Shaping an antibody against a YdhG-like protein

The target was a YdhG-like domain-containing protein from Actinomycetes, and the sequence used may represent just one domain of it.

Target sequence: MPSDTRVEEALDRATGPRREEVTELLDLFEEVAQRPPVVWADRIVGFGQYEYTYDSGREGIAPEIAFASGAKHTLYLVEGFAERWPDLLDRLGPHRTSTACLYLTRLSAVDRDVLREILERSLATVRDGREADR

The site spanned two helices near the start of the chain and the loop following the second. The helices offered acidic side chains beside leucines, while the loop brought glutamine, arginine and proline. The binder was an antibody Fv, the paired variable domains of a heavy and a light chain.

Starting design: VH: EVQLQQSGPELVKPGASVKMSCKASGYTFTSFYMHWVKQKPGQGLEWIGYIIISSGDTKYNEKFKGKATLTSDKSSSTAYMELSSLTSEDSAVYYCARGVTWQYWGQGTLVTVSA VL: DIVMTQSPATLSVTPGDRVSLSCRASQSIGSYFHWYRQKSHESPRLLIKYISLRISGIPSRFSGSGSGSDFTLSINSVEPEDVGVYYCQNAKQEPLTFGSGTKLEIK

This is the structural model for those sequences.
Amino acid sequence: MPSDTRVEEALDRATGPRREEVTELLDLFEEVAQRPPVVWADRIVGFGQYEYTYDSGREGIAPEIAFASGAKHTLYLVEGFAERWPDLLDRLGPHRTSTACLYLTRLSAVDRDVLREILERSLATVRDGREADR
Amino acid sequence: EVQLQQSGPELVKPGASVKMSCKASGYTFTSFYMHWVKQKPGQGLEWIGYIIISSGDTKYNEKFKGKATLTSDKSSSTAYMELSSLTSEDSAVYYCARGVTWQYWGQGTLVTVSA
Amino acid sequence: DIVMTQSPATLSVTPGDRVSLSCRASQSIGSYFHWYRQKSHESPRLLIKYISLRISGIPSRFSGSGSGSDFTLSINSVEPEDVGVYYCQNAKQEPLTFGSGTKLEIK
């Protein structure tokens, strides 16, 4: 859920060398999404918003793409992004993945053009799922 | 490199219309909004509105509805603003600026409305 | 409409001075607040976005602070190149609005 936490406060959670990287990450996400940052759960910097329904029938809202930075950068992407674009991940540089998260220890260690492409594709996938609205 | 190149100055008579341009280069034109901003000589900045280049959708400051019309041409990477029914209050420099980040601005187009 | 009130209207300073420019919003705008500088005969230049995030290439002597509706731009050692008019911006709510500006001059 969106929170009243300031963007600066959410970014201040980054530790060590990631403190030097969060502004670049913010700029990249903002440019890709063309939406202003909104802080979620006092720590997640999200961009855009969409509605979804849980399997239980409950409705929720989520950012279209997002990140949180702490002891690592956690990027929140479309479910299954790693299976969709394995060739991009192979070229990205050091990372770990889960179903919907991309984890980076250092932004400086990854290819920025590849990262941008992953973000663009993830965002387009979320927005294409709602293309009937456009 | 990102550039926004605006059309040259306009000297126009009251009651006429003027259409100015903002040509974008160095980036994917359709991926961004374009804002327009008015600045009367020696005065501050007023937001006119924006156009979403990909869809053509516009949003206007209520003060400028009926005065300004925002359009674009994707094939030439150019955004346009037309001002209608010109009066001396419309004499100003008009800027285009790329949204959402506001980091890139055109050099401005001077419009002078002279009786 | 959200009114952005800047003070002072003019600052006349000596190089090396520490200065503060104030901007107040008529209602809370959260973090959606930006600072610009406009030099004579130039377009505005974004300096700081989201209250305190300096744009790449902006010297570290510039800093932003504030919360909700009261915002400050600080220059900790003014240089001659800093002359110009500084504008604050409401970026939260349409219509987007700017302050009337603070003119920074060197004595």
């Amino acid at each position: 859920m969106p929170s009243d936490t300031r963007v600066e406060e959410a970014l201040d959670r980054a530790t060590g060398p990631r403190r030097e990287e969060v502004t670049e990450l913010l700029d990249l996400f903002e440019e890709v999404a063309q939406r202003p940052p909104v802080v979620w759960a006092d720590r997640i910097v999200g961009f855009g918003q969409y509605e979804y329904t849980y399997d239980s029938g409950r409705e929720g809202i989520a950012p279209e793409i997002a990140f949180a930075s702490g002891a690592k950068h956690t990027l929140y992407l479309v479910e299954g992004f790693a299976e969709r674009w394995p060739d991009l991940l192979d070229r990205l540089g050091p990372h770990r993945t889960s179903t919907a998260c991309l984890y980076l220890t250092r932004l400086s260690a990854v290819d920025r053009d590849v990262l941008r492409e992953i973000l663009e594709r993830s965002l387009a996938t979320v927005r294409d799922g709602r293309e009937a609205d456009r | 490199e990102v550039q926004l190149q605006q059309s040259g100055p306009e000297l126009v008579k009251p009651g006429a219309s003027v259409k100015m341009s903002c040509k974008a280069s160095g980036y994917t034109f359709t991926s961004f909004y374009m804002h327009w901003v008015k600045q009367k000589p020696g005065q501050g900045l007023e937001w006119i509105g924006y156009i979403i280049i990909s869809s053509g959708d516009t949003k206007y400051n209520e003060k400028f509805k009926g005065k300004a019309t925002l359009t674009s041409d994707k094939s030439s990477s150019t955004a346009y603003m037309e001002l209608s029914s010109l009066t001396s209050e419309d004499s100003a420099v008009y800027y285009c600026a790329r949204g959402v980040t506001w980091q890139y601005w055109g050099q401005g187009t001077l419009v002078t409305v002279s009786a | 409409d959200i009114v952005m009130t800047q003070s002072p209207a003019t600052l006349s300073v000596t190089p090396g001075d520490r200065v503060s420019l104030s901007c107040r919003a008529s209602q809370s705008i959260g973090s959606y607040f930006h600072w610009y500088r406009q030099k004579s005969h130039e377009s505005p230049r974004l300096l700081i976005k989201y209250i305190s995030l300096r744009i790449s290439g902006i010297p570290s002597r510039f800093s932003g602070s504030g919360s909700g509706s009261d915002f400050t731009l600080s220059i900790n050692s003014v240089e001659p190149e800093d002359v110009g008019v500084y504008y604050c911006q409401n970026a939260k709510q349409e219509p987007l609005t700017f302050g009337s500006g603070t003119k920074l001059e060197i004595k």

Binder residues carry the prefix H: for heavy or L: for light, and target residues have none. Numbering runs sequentially along each chain and follows no antibody scheme. Every structure and binding verdict here was computed, and none was checked by experiment. A script chose the substitutions, applying each trial to the best design so far, called the template.

The first trial changed H:glycine 99 to alanine in CDR-H3, the heavy chain's third binding loop, where the glycine only grazed Gln34. By the model, the design was about as likely to bind as before, and the template stayed. Alanine grazed Gln34 too, so its methyl group apparently fitted without finding anything useful to do.

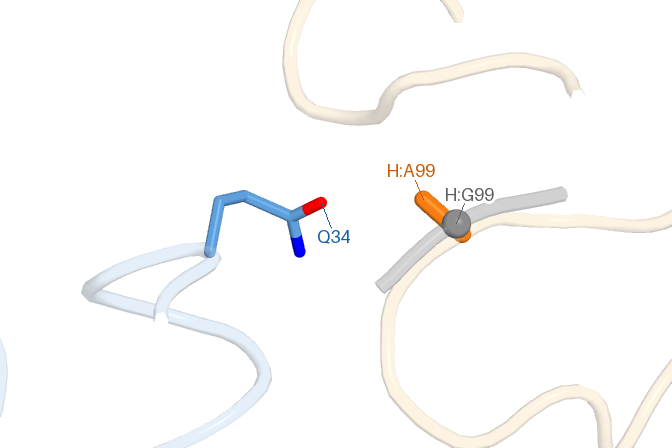
H:glycine 99 to alanine near Gln34, with the old side chain in gray, the new one in orange and target residues in blue. Each close-up shows one of several predicted models, with close polar atoms joined by dashes; a bond that most other predictions lack is treated as absent in the text.

Trial 2 changed H:phenylalanine 32 to arginine in CDR-H1. The aromatic ring had rested against Glu31 and Gln34. This design was far less likely to bind, by the model, and was dropped. No reliable placement on the target emerged, leaving no contacts to interpret. Arginine might seem a natural partner for Glu31, but H:Arg98 already paired with that residue, and another long, positive side chain may have been hard to accommodate.

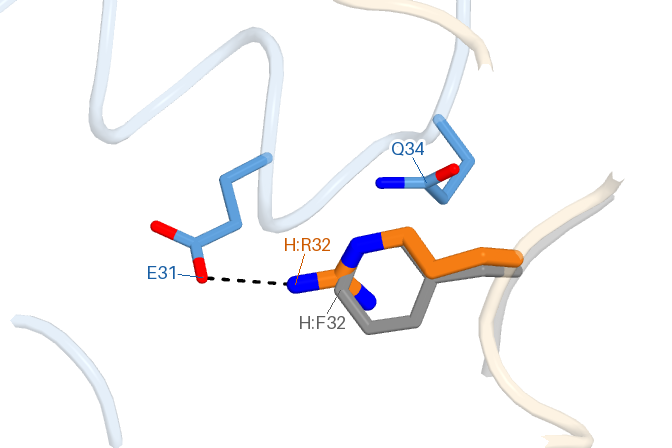
H:phenylalanine 32 to arginine, shown with Glu31 and Gln34.

Trial 3 changed L:leucine 53 to phenylalanine in CDR-L2, where the leucine lay against Leu11. The modelled likelihood of binding hardly moved, so leucine was retained. The ring reached Val7, Glu8 and Leu26 as well as Leu11. This largely hydrophobic patch seemed to accept either side chain, and touching more of it brought no evident reward.

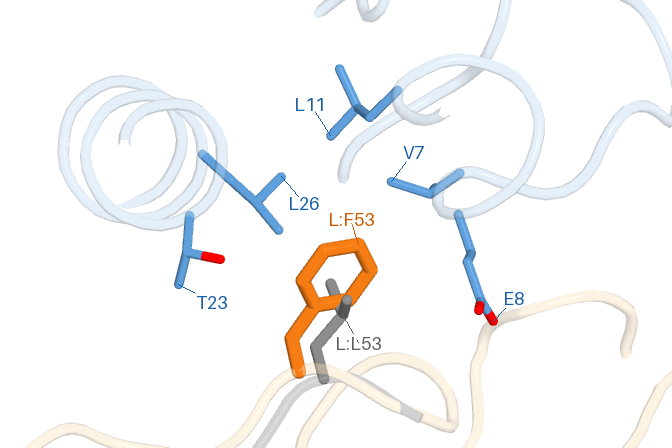
L:leucine 53 to phenylalanine among Val7, Glu8, Leu11, Thr23 and Leu26.

Trial 4 made two substitutions in CDR-H1, H:serine 31 to asparagine and H:phenylalanine 32 to asparagine. The serine had skimmed Gln34, while the phenylalanine leaned on Glu31 and Gln34. The model judged the pair more likely to bind, and it became the template. Both asparagines only brushed Gln34, but elsewhere H:Tyr27 met Arg116 and hydrogen-bonded to Glu120, and H:Thr101 hydrogen-bonded to Glu31. The heavy chain may have settled differently, though this trial alone could not credit either substitution.

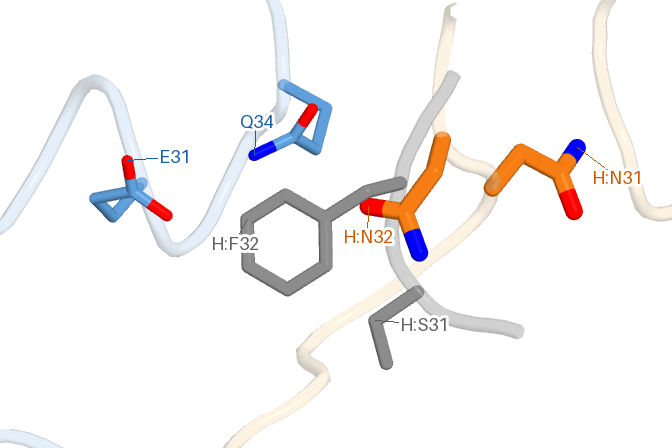
H:serine 31 to asparagine and H:phenylalanine 32 to asparagine, with Glu31 and Gln34.

In trial 5, the substitution was H:glycine 99 to asparagine, at a position still on the fringe of Gln34. Binding was about equally likely, by the model, and glycine stayed. Asparagine made no firmer contact, while H:Arg98 lost its salt bridge to Glu31 and H:Thr101 lost its contacts with Glu30 and Glu31. The contacts did not explain why those losses carried no clear cost.

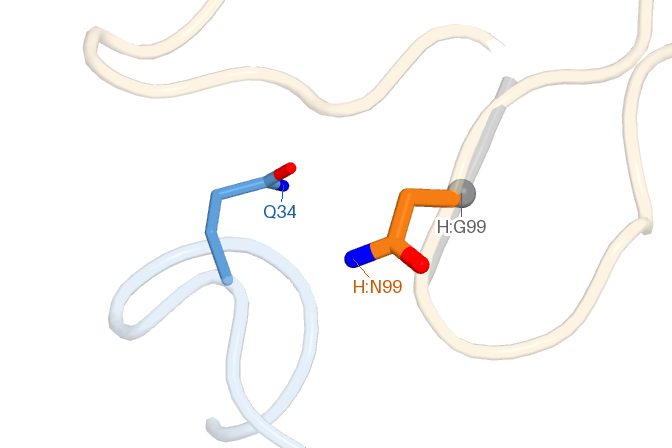
H:glycine 99 to asparagine beside Gln34.

Trial 6 changed H:asparagine 31, in glancing contact with Gln34, to histidine. The model found this design neither more nor less likely to bind, and the template was unchanged. Histidine remained just as peripheral. The H:Tyr27 contacts with Arg116 and Glu120 disappeared, which suggested that they contributed little.

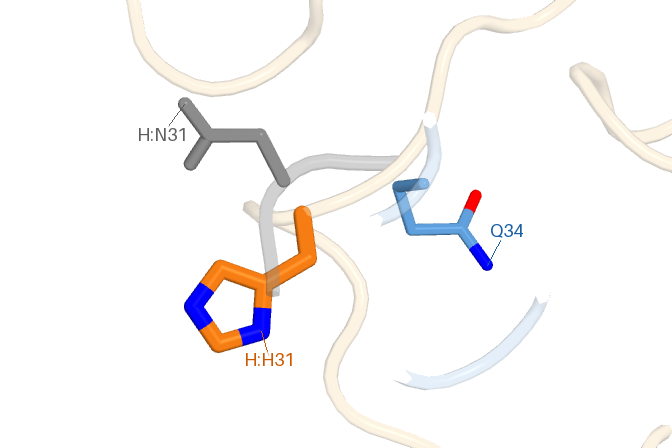
H:asparagine 31 to histidine beside Gln34.

Trial 7 changed H:asparagine 32 to phenylalanine, exchanging a residue that brushed Gln34 for the original ring while keeping H:Asn31. The result was less likely to bind, by the model, so H:Asn32 stayed. The ring again lay against Glu31 and Gln34, while the H:Tyr27 contacts and the hydrogen bond from H:Thr101 to Glu31 vanished. This isolated position 32 as a contributor to the gain in trial 4. Since asparagine outdid both phenylalanine and arginine, a compact side chain probably suited this polar edge better than a bulky one.

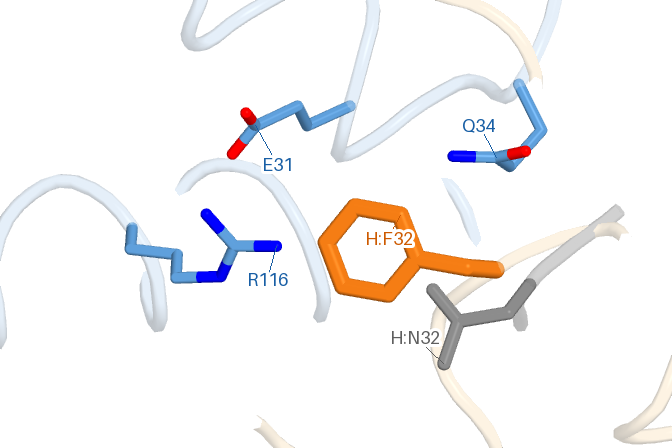
H:asparagine 32 to phenylalanine, with the old binder laid onto the new pose and Glu31, Gln34 and Arg116 drawn.

Trial 8 changed L:serine 52 to arginine in CDR-L2. The serine had hydrogen-bonded to Glu8 in the starting design but only skirted it in the template. By the model, binding became more likely, and this design took over as the template. Arginine lay along Glu8, hydrogen-bonded to its backbone and formed a salt bridge with Asp12. Its length and positive charge probably let it use an acidic patch beyond serine's reach. The gain came despite the loss of the H:Tyr27 contacts and the bond between H:Thr101 and Glu31.

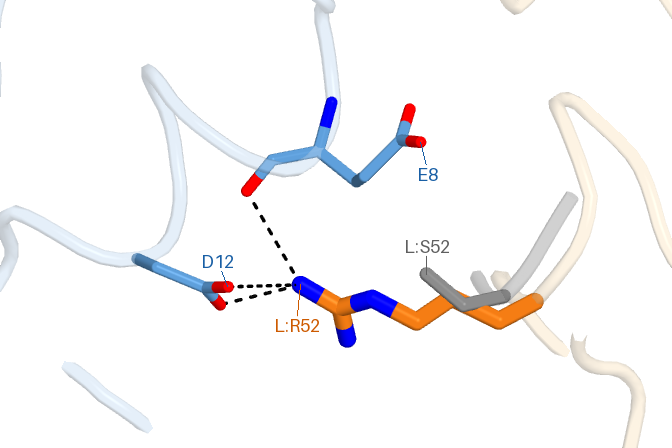
L:serine 52 to arginine, with Glu8 and Asp12.

Trial 9 changed H:tyrosine 33 to asparagine in CDR-H1, where the tyrosine lightly touched Gln34 and Arg35. The model rated the chance of binding much the same, and tyrosine was kept. Asparagine had no lasting contact with the target, and H:Thr101 came away from Glu30. The large ring had apparently been doing little at the interface.

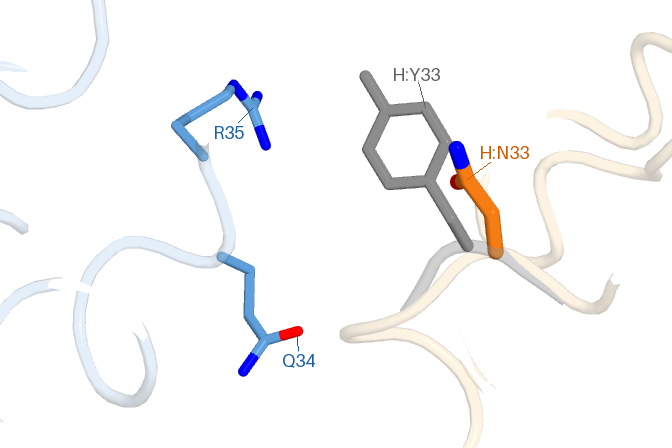
H:tyrosine 33 to asparagine near Gln34 and Arg35.

Trial 10 changed L:glycine 30 to serine in CDR-L1, a position just within reach of Arg6. This design was more likely to bind, by the model, and became the template. Serine touched Arg6 no more firmly, so the contacts offered no explanation. One possibility was that replacing flexible glycine steadied the loop carrying L:Ser31 and L:Tyr32.

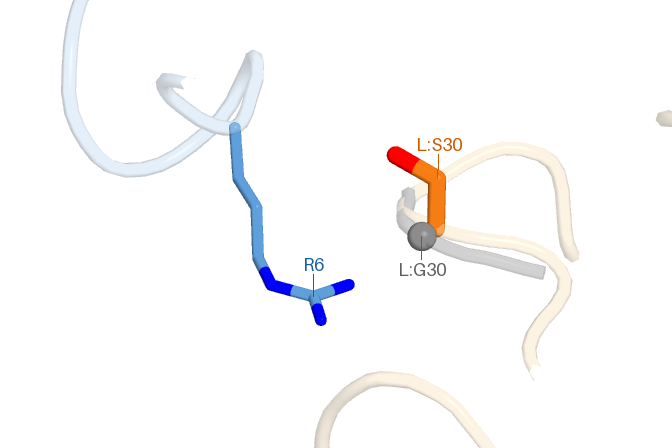
L:glycine 30 to serine near Arg6.

Next door, trial 11 changed L:serine 31 to glutamine. The serine sat against Val7 and hydrogen-bonded to both the Val7 backbone and Glu8. The model made binding less likely, and serine stayed. Glutamine bonded to the backbones of Thr5 and Val7 and lay against Arg6 and Val7, but the bond to Glu8 was gone. L:Arg52 traded its Asp12 salt bridge for one with Glu8 and approached the like-charged Arg6, while L:Leu53 lost Leu26 and L:Tyr32 gained contact with Pro36. The longer side chain seemed to have shifted its neighbors into a poorer arrangement overall.

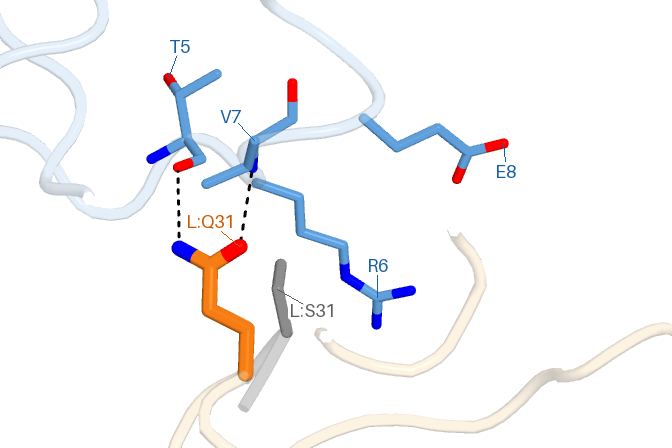
L:serine 31 to glutamine, with Thr5, Arg6, Val7 and Glu8.

Trial 12 changed H:glycine 99, still at the edge of Gln34, to threonine. Binding was less likely, by the model, and the template was kept. Threonine added no real contact, H:Arg98 lost its salt bridge to Glu31, and both H:Val100 and H:Thr101 left Glu30. Alanine and asparagine had been tolerated on earlier templates, the latter despite losing the same salt bridge. Threonine's branching close to the backbone may therefore have been the difficulty, distorting the loop enough to move H:Val100.

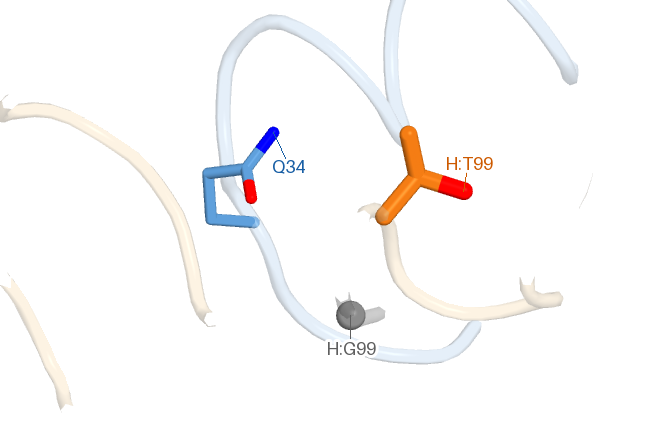
H:glycine 99 to threonine beside Gln34.

Trial 13 combined H:valine 100 to methionine with L:leucine 53 to glycine. The valine nestled against Glu30, Gln34, Arg35 and Pro36, with a backbone hydrogen bond to Gln34, and the leucine covered Leu11 and Leu26. Together they left the design less likely to bind, by the model, and neither was adopted. Methionine lost Pro36 and the backbone bond, while glycine gave up both leucines and merely grazed Thr23. New contacts from H:Thr101 to Glu31, H:Gln103 to Asp27 and L:Lys49 to Leu26 evidently did not compensate. Either substitution, or both, could have been responsible.

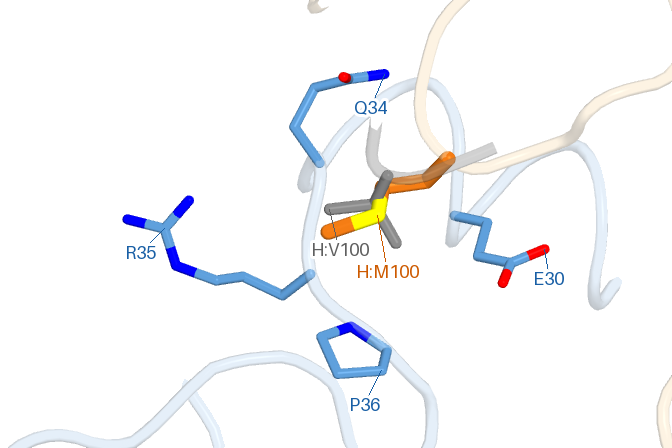
H:valine 100 to methionine, shown with Glu30, Gln34, Arg35 and Pro36.

Trial 14 changed L:tyrosine 50 to threonine in CDR-L2. The tyrosine rested on Leu26, Glu30 and Pro37 and hydrogen-bonded to Glu30. By the model, this design was far less likely to bind, and tyrosine stayed. The antibody could no longer be placed on the target with confidence. Threonine also has a hydroxyl, but it probably lacked the reach and broad ring needed to span helix and loop.

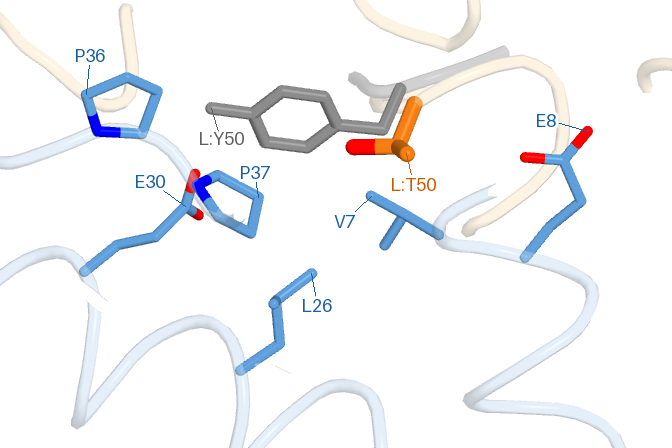
L:tyrosine 50 to threonine, shown with Val7, Glu8, Leu26, Glu30, Pro36 and Pro37.

The best design overall was the template from trial 10, carrying H:Asn31, H:Asn32, L:Ser30 and L:Arg52. By the model, it was far more likely to bind than the starting antibody, and its interface was predicted with confidence.

Final design: VH: EVQLQQSGPELVKPGASVKMSCKASGYTFTNNYMHWVKQKPGQGLEWIGYIIISSGDTKYNEKFKGKATLTSDKSSSTAYMELSSLTSEDSAVYYCARGVTWQYWGQGTLVTVSA VL: DIVMTQSPATLSVTPGDRVSLSCRASQSISSYFHWYRQKSHESPRLLIKYIRLRISGIPSRFSGSGSGSDFTLSINSVEPEDVGVYYCQNAKQEPLTFGSGTKLEIK

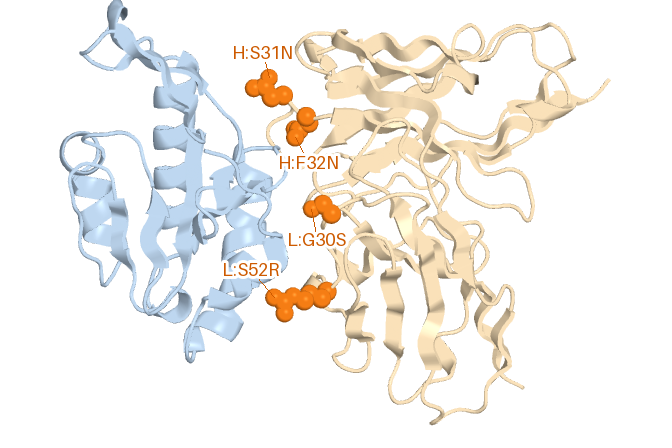
The whole final complex, with the target in pale blue, the binder in pale orange and side chains that differ from the start as orange spheres.

For this target, the predictions favored positive side chains placed within reach of its acidic helices: L:Arg52 at Asp12, L:Lys49 at Asp27 and Glu30, and H:Arg98 at Glu31, though the last two were never substituted. They favored tyrosine at L:50 to bridge Leu26, Glu30 and Pro37, a small hydrogen-bonding serine at L:31 against Val7 and Glu8, and leucine or phenylalanine at L:53 over Leu11 and Leu26. The target's loop was held by compact, hydrophobic H:Val100 and by a hydrogen bond from L:Tyr32 to the Pro37 backbone.

At the margins, the predictions preferred asparagine at H:32 and serine at L:30, with some latitude at H:31 and H:33. They argued against bulky side chains at H:32, threonine at H:99, lengthening L:31 to glutamine, shrinking L:50 to threonine, and combining methionine at H:100 with glycine at L:53.